Nanobody changes along a strand of a Rieske domain

The nanobody covered an exposed strand of a Rieske domain-containing protein from a Cyclobacteriaceae bacterium, along with a neighbouring hydrophobic patch and charged side chains at either end. All structures and outcomes were computed, with binding judged from a model of the interface and never measured.

Target sequence: MIVKLFSSKKEAIEEVPKGTTRKLVVKNKGYLLIHSNQGFSVSDELCPHQHESLSKGNLNGFNEIICPLHEYRFNLKTGVESANKCSHLTLYQIAVKSDGLYIEI

Starting nanobody: QVQLVETGGGLVQAGGSLRLSCAASGNGFSRYSLGWYRQAPGKQRELVAAIDSDGDTKYADSVQGRFTISRDNAKNAVYLQMNSLTPEDTAVYFCNAILEVYFVRGDDGIYWGQGTQVTVSS

Co-folded model of the target and the binder:
Amino acid sequence: MIVKLFSSKKEAIEEVPKGTTRKLVVKNKGYLLIHSNQGFSVSDELCPHQHESLSKGNLNGFNEIICPLHEYRFNLKTGVESANKCSHLTLYQIAVKSDGLYIEI
Amino acid sequence: QVQLVETGGGLVQAGGSLRLSCAASGNGFSRYSLGWYRQAPGKQRELVAAIDSDGDTKYADSVQGRFTISRDNAKNAVYLQMNSLTPEDTAVYFCNAILEVYFVRGDDGIYWGQGTQVTVSS
């Protein structure tokens, strides 16, 4: 399904400043909207290893989100964990259009 | 925010039917998932039926084929048609509404009615 999250890029940046994340709920499922140095990404909220919330995870300079529990690092373009020790983090398609920001989930 | 008011409960004999209604006030009714829950004395509240914004439905096994949930977005209402009632259906029935898309800010987007009593006598 396609969901409009914001009516403009400006609104998106005001809600989710660079270097931050926000928990998003769609139809009772948790997701994470992530604003890294390379732009916006949307993932599942929970780390695939032991289901710790990534909402408290740090972002680094390699476009990765770091799970706060065991510090697994997930690439925000591919979802692949840096050491290949656990399942991929699921990433969802996101489009920044002139009339807003959309996700496909 | 949404306020929910249930109506249509009452006393009915086994084998009978009732139709529960839940009226919603507030904006954006079409963006909510709606549900009916019930709670019998001494038991936990359990899901009976749910209907999402696309009209997709889900039922508890114990009511499948006997109960029907429906929604009317023009009237801001959700309904539960209950057929072939048994004494085990006796409970307080609660309407709920869950906002389907939101950012977590402390409010979880979940709203409940006050409940309506359904009593099924043998």

Numbering is sequential along each chain and follows no antibody scheme. At the start, the binder's CDR3 ran beside the target strand, with Glu100, Tyr102 and Val104 making backbone hydrogen bonds to target Lys27, Val25 and Lys23, respectively. The binder's Val101 and Phe103 lay against the hydrophobic patch. Salt bridges joined its CDR2 residues Asp52 and Asp54 to target Lys27, and its Arg105 to target Glu15. Every change was made to the binder, and each trial was compared with the parent, the best design up to that point.

Trial 1. D52N replaced one of the two CDR2 aspartates paired with target Lys27. The modelled interaction got weaker, and the variant could not be placed reliably. Asparagine has nearly the shape of aspartate but no charge, so the salt bridge was probably what mattered.

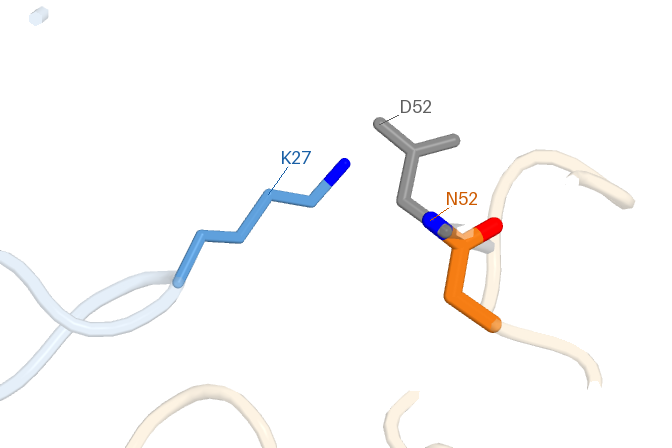
D52N beside target Lys27, with the old side chain in gray, the new one in orange and target residues in blue. Dashes in these pictures mark polar contacts in a single prediction; some don't hold up in repeat predictions, and the text doesn't count them.

Trial 2. G109Y changed a CDR3 glycine that had no persistent contact with the target. It brought a large predicted gain and became the parent. Tyr109 made no lasting contact either, so the contacts did not explain the result. Replacing a flexible glycine may have steadied the loop.

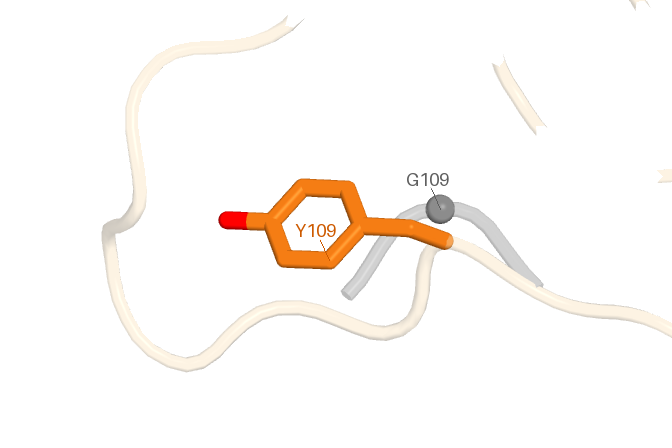
G109Y, with no target residue near enough to be drawn.

Trial 3. V101T+Y102G+F103L altered the middle of CDR3. Val101 had touched target Val3 and Val26, Tyr102 had paired with Val25, and Phe103 had rested on Leu5, Phe6, Arg22, Leu24 and Leu33. The variant ranked far lower and had no dependable binding mode. Less hydrophobic surface and a looser backbone were plausible causes, though no single change could be blamed.

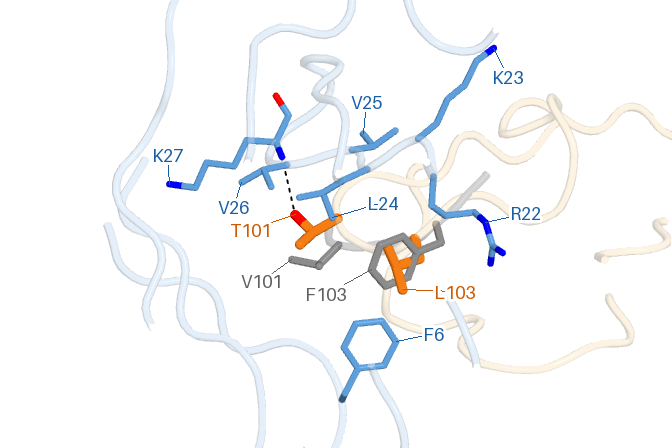
F103L and V101T near target Phe6 and the stretch from Arg22 to Lys27.

Trial 4. Y102L replaced the tyrosine that lay against target Val25 and hydrogen-bonded to its backbone. This was predicted to impair binding severely, and no trustworthy arrangement emerged. Leucine can make the same backbone bond and is hydrophobic, so the site apparently needed something more, perhaps tyrosine's reach or polar tip.

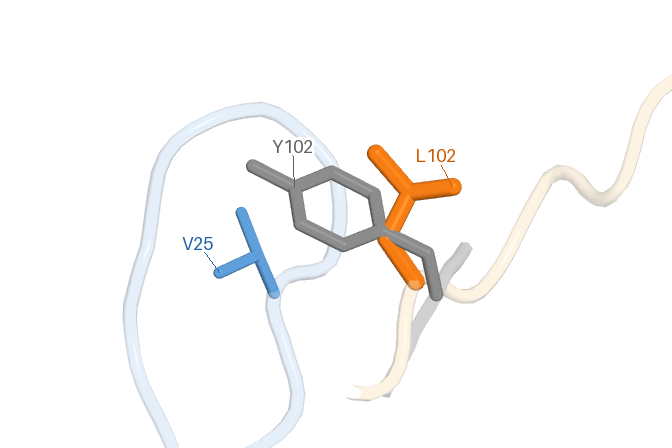
Y102L next to target Val25.

Trial 5. V101Y+F103D+R105W changed both residues on the hydrophobic patch, plus the arginine that bridged to target Glu15 while lying near the like-charged Arg22. The predicted loss was large, and the binder's position was left uncertain. A carboxylate among leucines, crowding at 101 and the removal of a salt bridge could each have contributed.

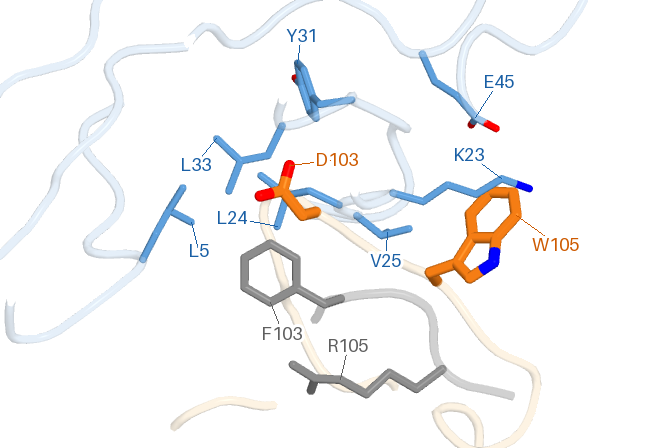
F103D and R105W laid onto the parent's pose, near target Leu5, Lys23, Leu24, Leu33 and Glu45.

Trial 6. E100Y replaced the glutamate that rested against target Lys27 and shared a backbone hydrogen bond with it. The change was predicted to destabilize the complex greatly, leaving no credible placement. Glu100 had formed no salt bridge, but its negative charge may still have suited the lysine's surroundings.

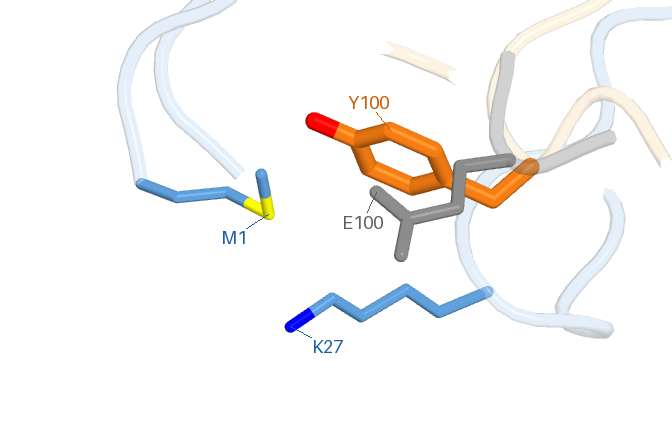
E100Y with target Met1 and Lys27.

Trial 7. E100H put a smaller, polar ring in place of the same glutamate beside target Lys27. The modelled interaction became much weaker, and the model settled on no clear pose. Polarity alone seemed insufficient, since histidine offers neither glutamate's charge nor its slim, flexible chain.

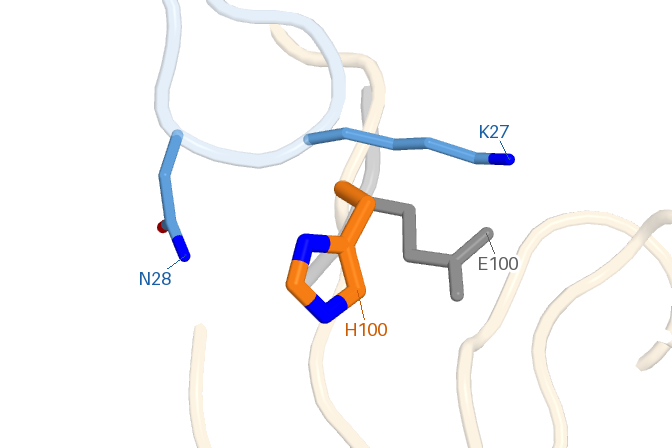
E100H with target Lys27 and Asn28.

Trial 8. E100V+V101W+F103D changed the glutamate at target Lys27, the valine on Val3 and Val26, and the phenylalanine on the leucine-rich patch. It ranked far below the parent, without a reliable docking arrangement. The three effects could not be separated, but a bulky ring at 101 and a charge at 103 both seemed ill suited to this surface.

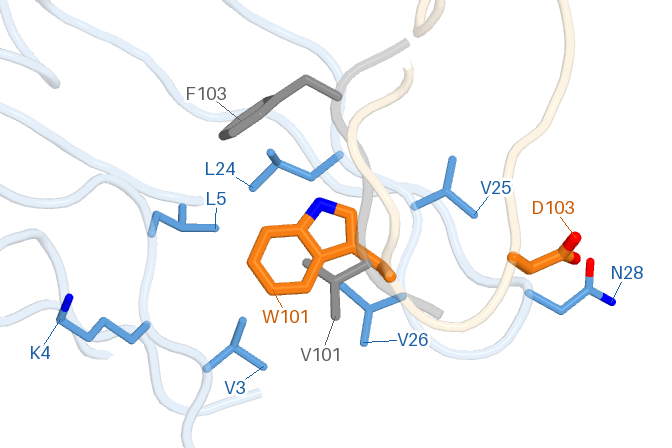
V101W and F103D near target Val3, Leu5, Leu24 and Val26.

Trial 9. R31K+Y102R+I110E combined a change at the residue paired with target Val25 with two at positions, in CDR1 and CDR3, that had no regular target contact. The set was predicted to improve binding and became the parent. Arg102 kept the backbone bond and packing with Val25, while Lys31 and Glu110 stayed out of steady contact. The binder's Arg105 now packed against target Glu15 as well as bridging to it. Arginine's long stem probably stood in for the tyrosine ring, but the gain could not be assigned to one change.

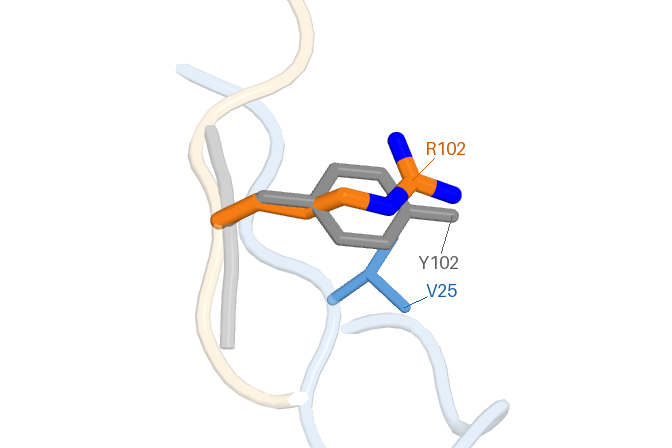
Y102R next to target Val25.

Trial 10. R102T shortened the side chain lying across target Val25. A large predicted loss followed. Thr102 kept the backbone bond but no longer packed on Val25, and the binder's Phe103 and Arg105 both lost their packing against target Glu15. Threonine favors strands, yet it was probably too short to cover the valine and hold the loop in position.

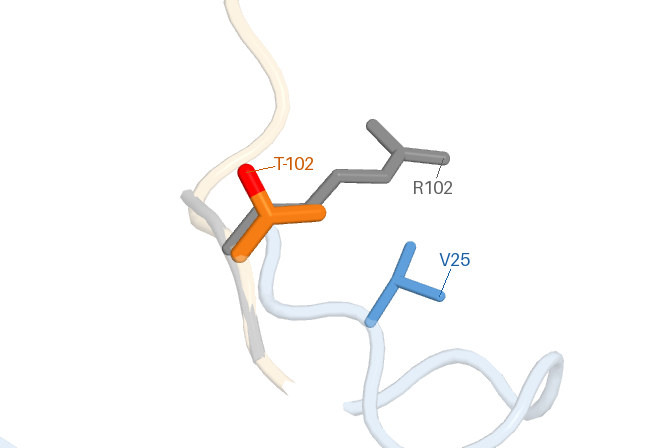
R102T next to target Val25.

Trial 11. I98E changed an isoleucine near the base of CDR3 that had no sustained target contact. The variant ranked lower. Glu98 only grazed target Asn28, which did little to explain the loss. The isoleucine may have supported the loop from within the binder.

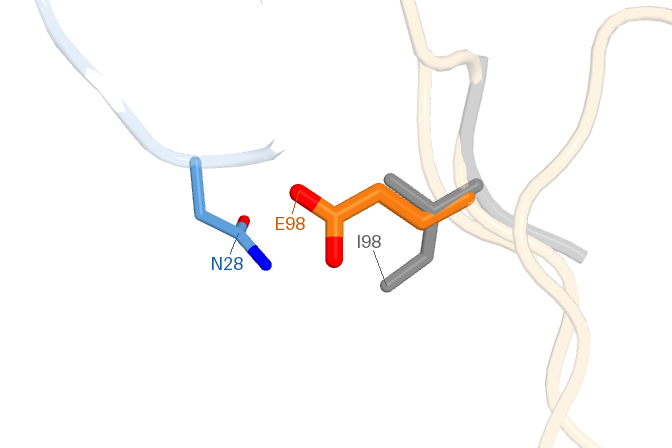
I98E near target Asn28.

Trial 12. D54R reversed the charge of the second CDR2 aspartate bridging to target Lys27. It was predicted to destabilize the complex severely, and the pose became unreliable. Arginine presumably exchanged attraction to the lysine for repulsion.

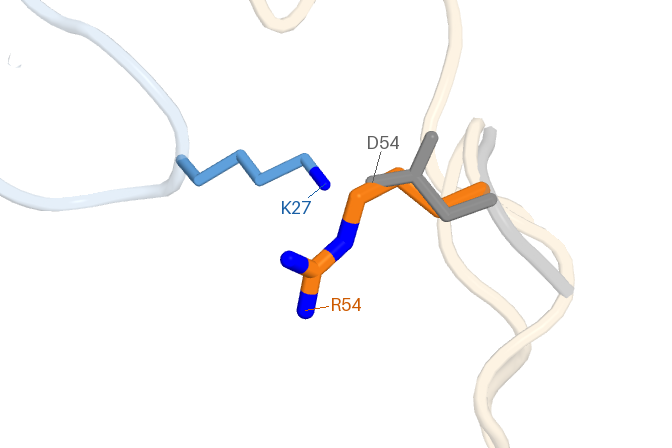
D54R laid onto the parent's pose, beside target Lys27.

Trial 13. R102F put an aromatic ring in place of the arginine on target Val25. The modelled interaction got weaker. Phe102 retained both the backbone bond and the packing, but the binder's Arg105 stopped packing against target Glu15. Taken with the leucine and threonine results, this suggested that reach helped at 102 and that a polar or charged end might add to it.

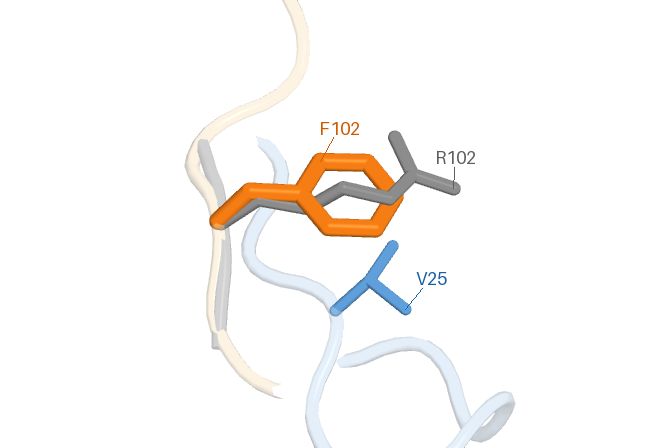
R102F next to target Val25.

Trial 14. F103V shrank the residue that, in this parent, touched target Phe6, Glu15, Arg22, Leu24 and Leu33. The change was predicted to impair binding heavily. Val103 contacted Leu5, Phe6 and Arg22 but missed Glu15 and both Leu24 and Leu33. Although hydrophobic, valine was probably too small to fill the site.

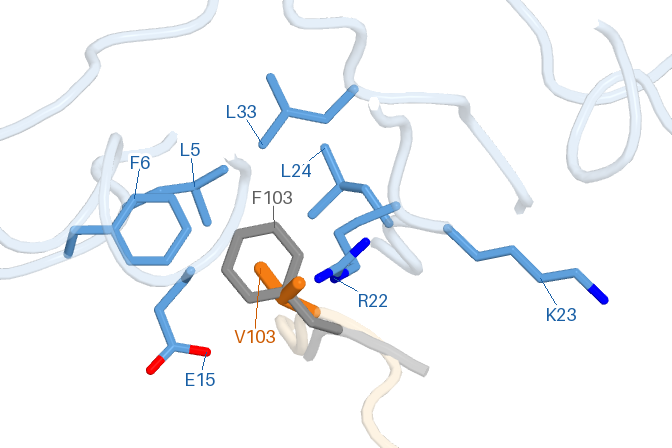
F103V among target Leu5, Phe6, Glu15, Arg22, Leu24 and Leu33.

Trial 15. E100L placed an uncharged chain of similar size where glutamate had met target Lys27. The variant ranked far lower. Leu100 kept the backbone bond but lost the packing, and neither binder Asp52 nor Asp54 bridged to Lys27 any longer. The packing of binder Arg105 on target Glu15 also disappeared. Glu100 may therefore have held the lysine within reach of CDR2, which would fit the tyrosine and histidine results too.

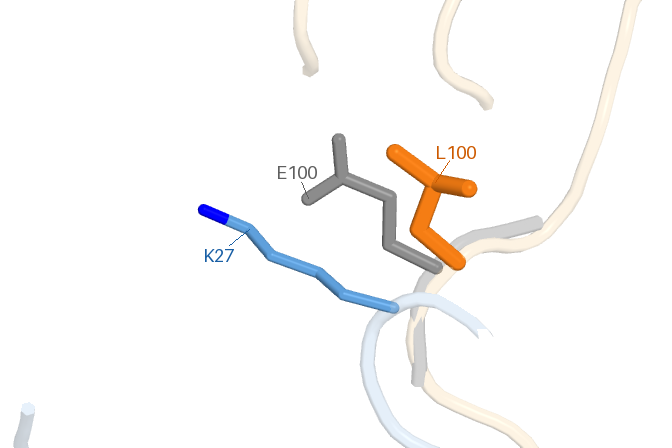
E100L beside target Lys27.

Trial 16. D52E+F103W+R105K made conservative swaps at a salt bridge to target Lys27, the ring on the hydrophobic patch and the salt bridge to target Glu15. Together they gave a large predicted loss. Glu52 still bridged to Lys27 and also packed against it. Trp103 touched Leu5, Phe6, Arg22, Lys23, Leu24 and Leu33, while Lys105 lost Glu15 and merely brushed Arg22. The missing salt bridge or a poor fit of the larger ring might have been responsible, but neither was isolated.

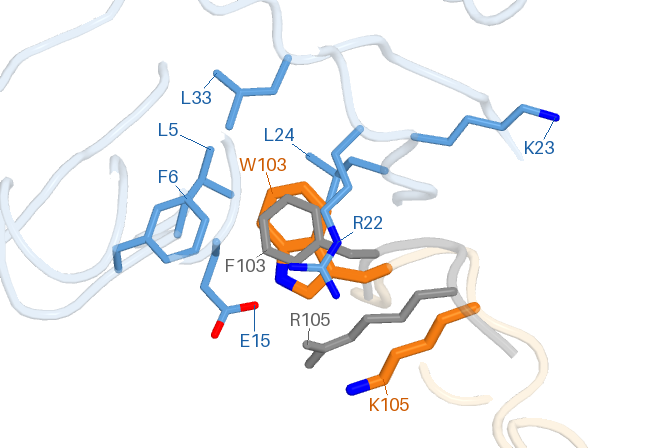
F103W and R105K near target Phe6, Glu15, Arg22, Leu24 and Leu33.

Trial 17. E100L+V104E+R105N changed the residues that met target Lys27, Lys23 and Glu15, respectively. The modelled interaction weakened, though less than with E100L alone. Leu100 kept only its backbone bond, and both CDR2 salt bridges were again absent. Glu104 preserved the backbone bond and packing with Lys23 but lay near the like-charged target Glu45. Asn105 made no steady contact, and binder Phe103 lost touch with Glu15. V104E, R105N or both apparently offset some of the leucine's cost, for reasons the contacts did not reveal.

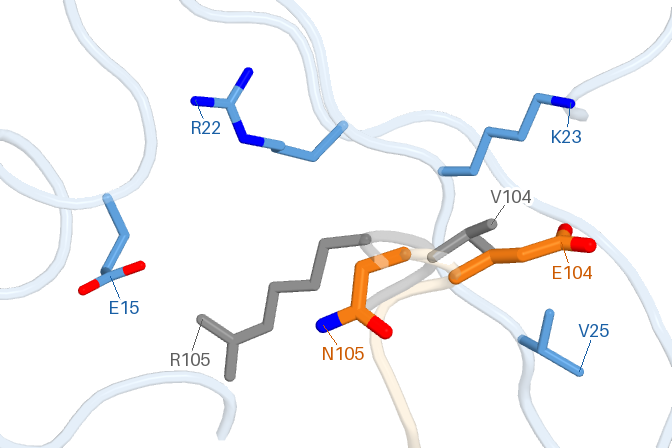
V104E and R105N near target Glu15, Arg22, Lys23 and Val25.

Trial 18. F103K replaced the ring nestled among target Phe6, Glu15, Arg22, Leu24 and Leu33. The modelled interaction was far weaker, and no convincing complex was obtained. Lysine would bring a positive charge close to Arg22 and the leucines, and its thin chain probably could not replace the ring's broad surface.

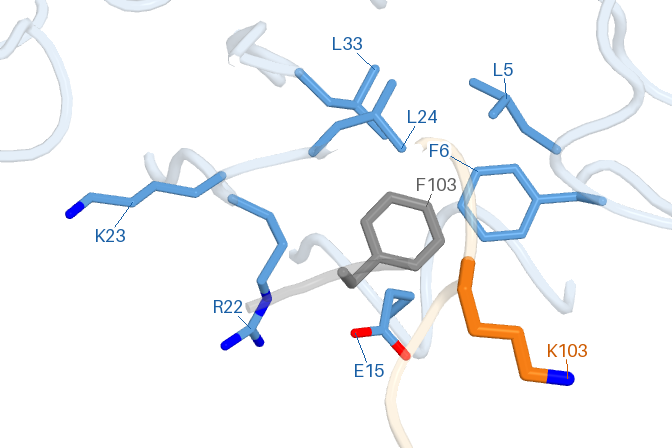
F103K laid onto the parent's pose, among target Phe6, Glu15, Arg22, Leu24 and Leu33.

Trial 19. V101E introduced a charge where valine had rested on target Val3 and Val26. It was predicted to destabilize the complex strongly, and the binder's placement became doubtful. Those valines could offer a carboxylate nothing in return for the water it would shed, a likely reason for the loss.

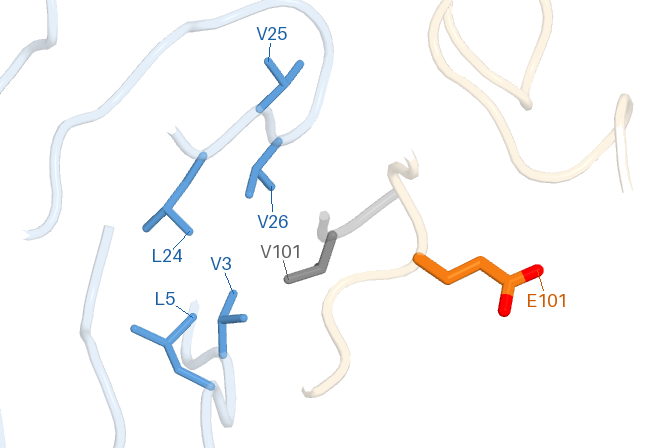
V101E near target Val3, Leu5, Leu24 and Val26.

The best design overall came from trial 9 and carried R31K+Y102R+G109Y+I110E. It ranked far higher than the starting nanobody, and its interface was predicted with moderate confidence.

Final nanobody: QVQLVETGGGLVQAGGSLRLSCAASGNGFSKYSLGWYRQAPGKQRELVAAIDSDGDTKYADSVQGRFTISRDNAKNAVYLQMNSLTPEDTAVYFCNAILEVRFVRGDDYEYWGQGTQVTVSS

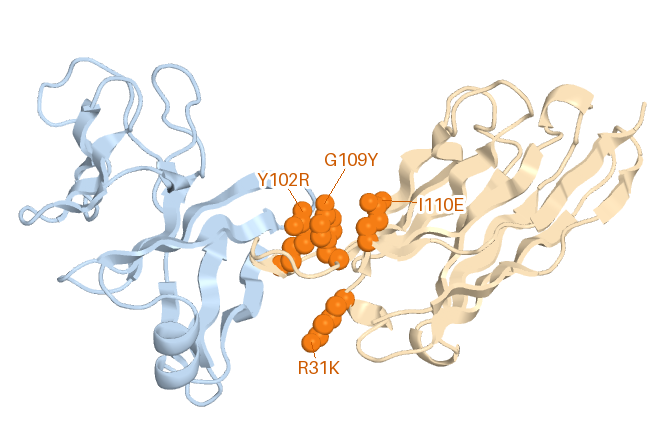
The whole final complex, with the target in pale blue, the binder in pale orange and the side chains that differ from the start as orange spheres.

The predictions favored a CDR3 paired with the target strand through the backbone of binder positions 100, 102 and 104. On the hydrophobic patch, they favored a compact nonpolar residue at 101 and phenylalanine at 103. Position 102 did best with a long, polar-tipped side chain, arginine or tyrosine, lying across target Val25. Around target Lys27, the preferred arrangement was an acidic cluster of binder Asp52, Asp54 and Glu100. Arginine at 105 supplied the salt bridge to target Glu15, although neither it nor Val104 was changed alone. Away from the contacts, tyrosine was strongly favored over glycine at 109, and isoleucine over glutamate at 98. The predictions argued against placing charge at 101 or 103, shrinking 102 or 103, and neutralizing or reversing any of the acids around target Lys27.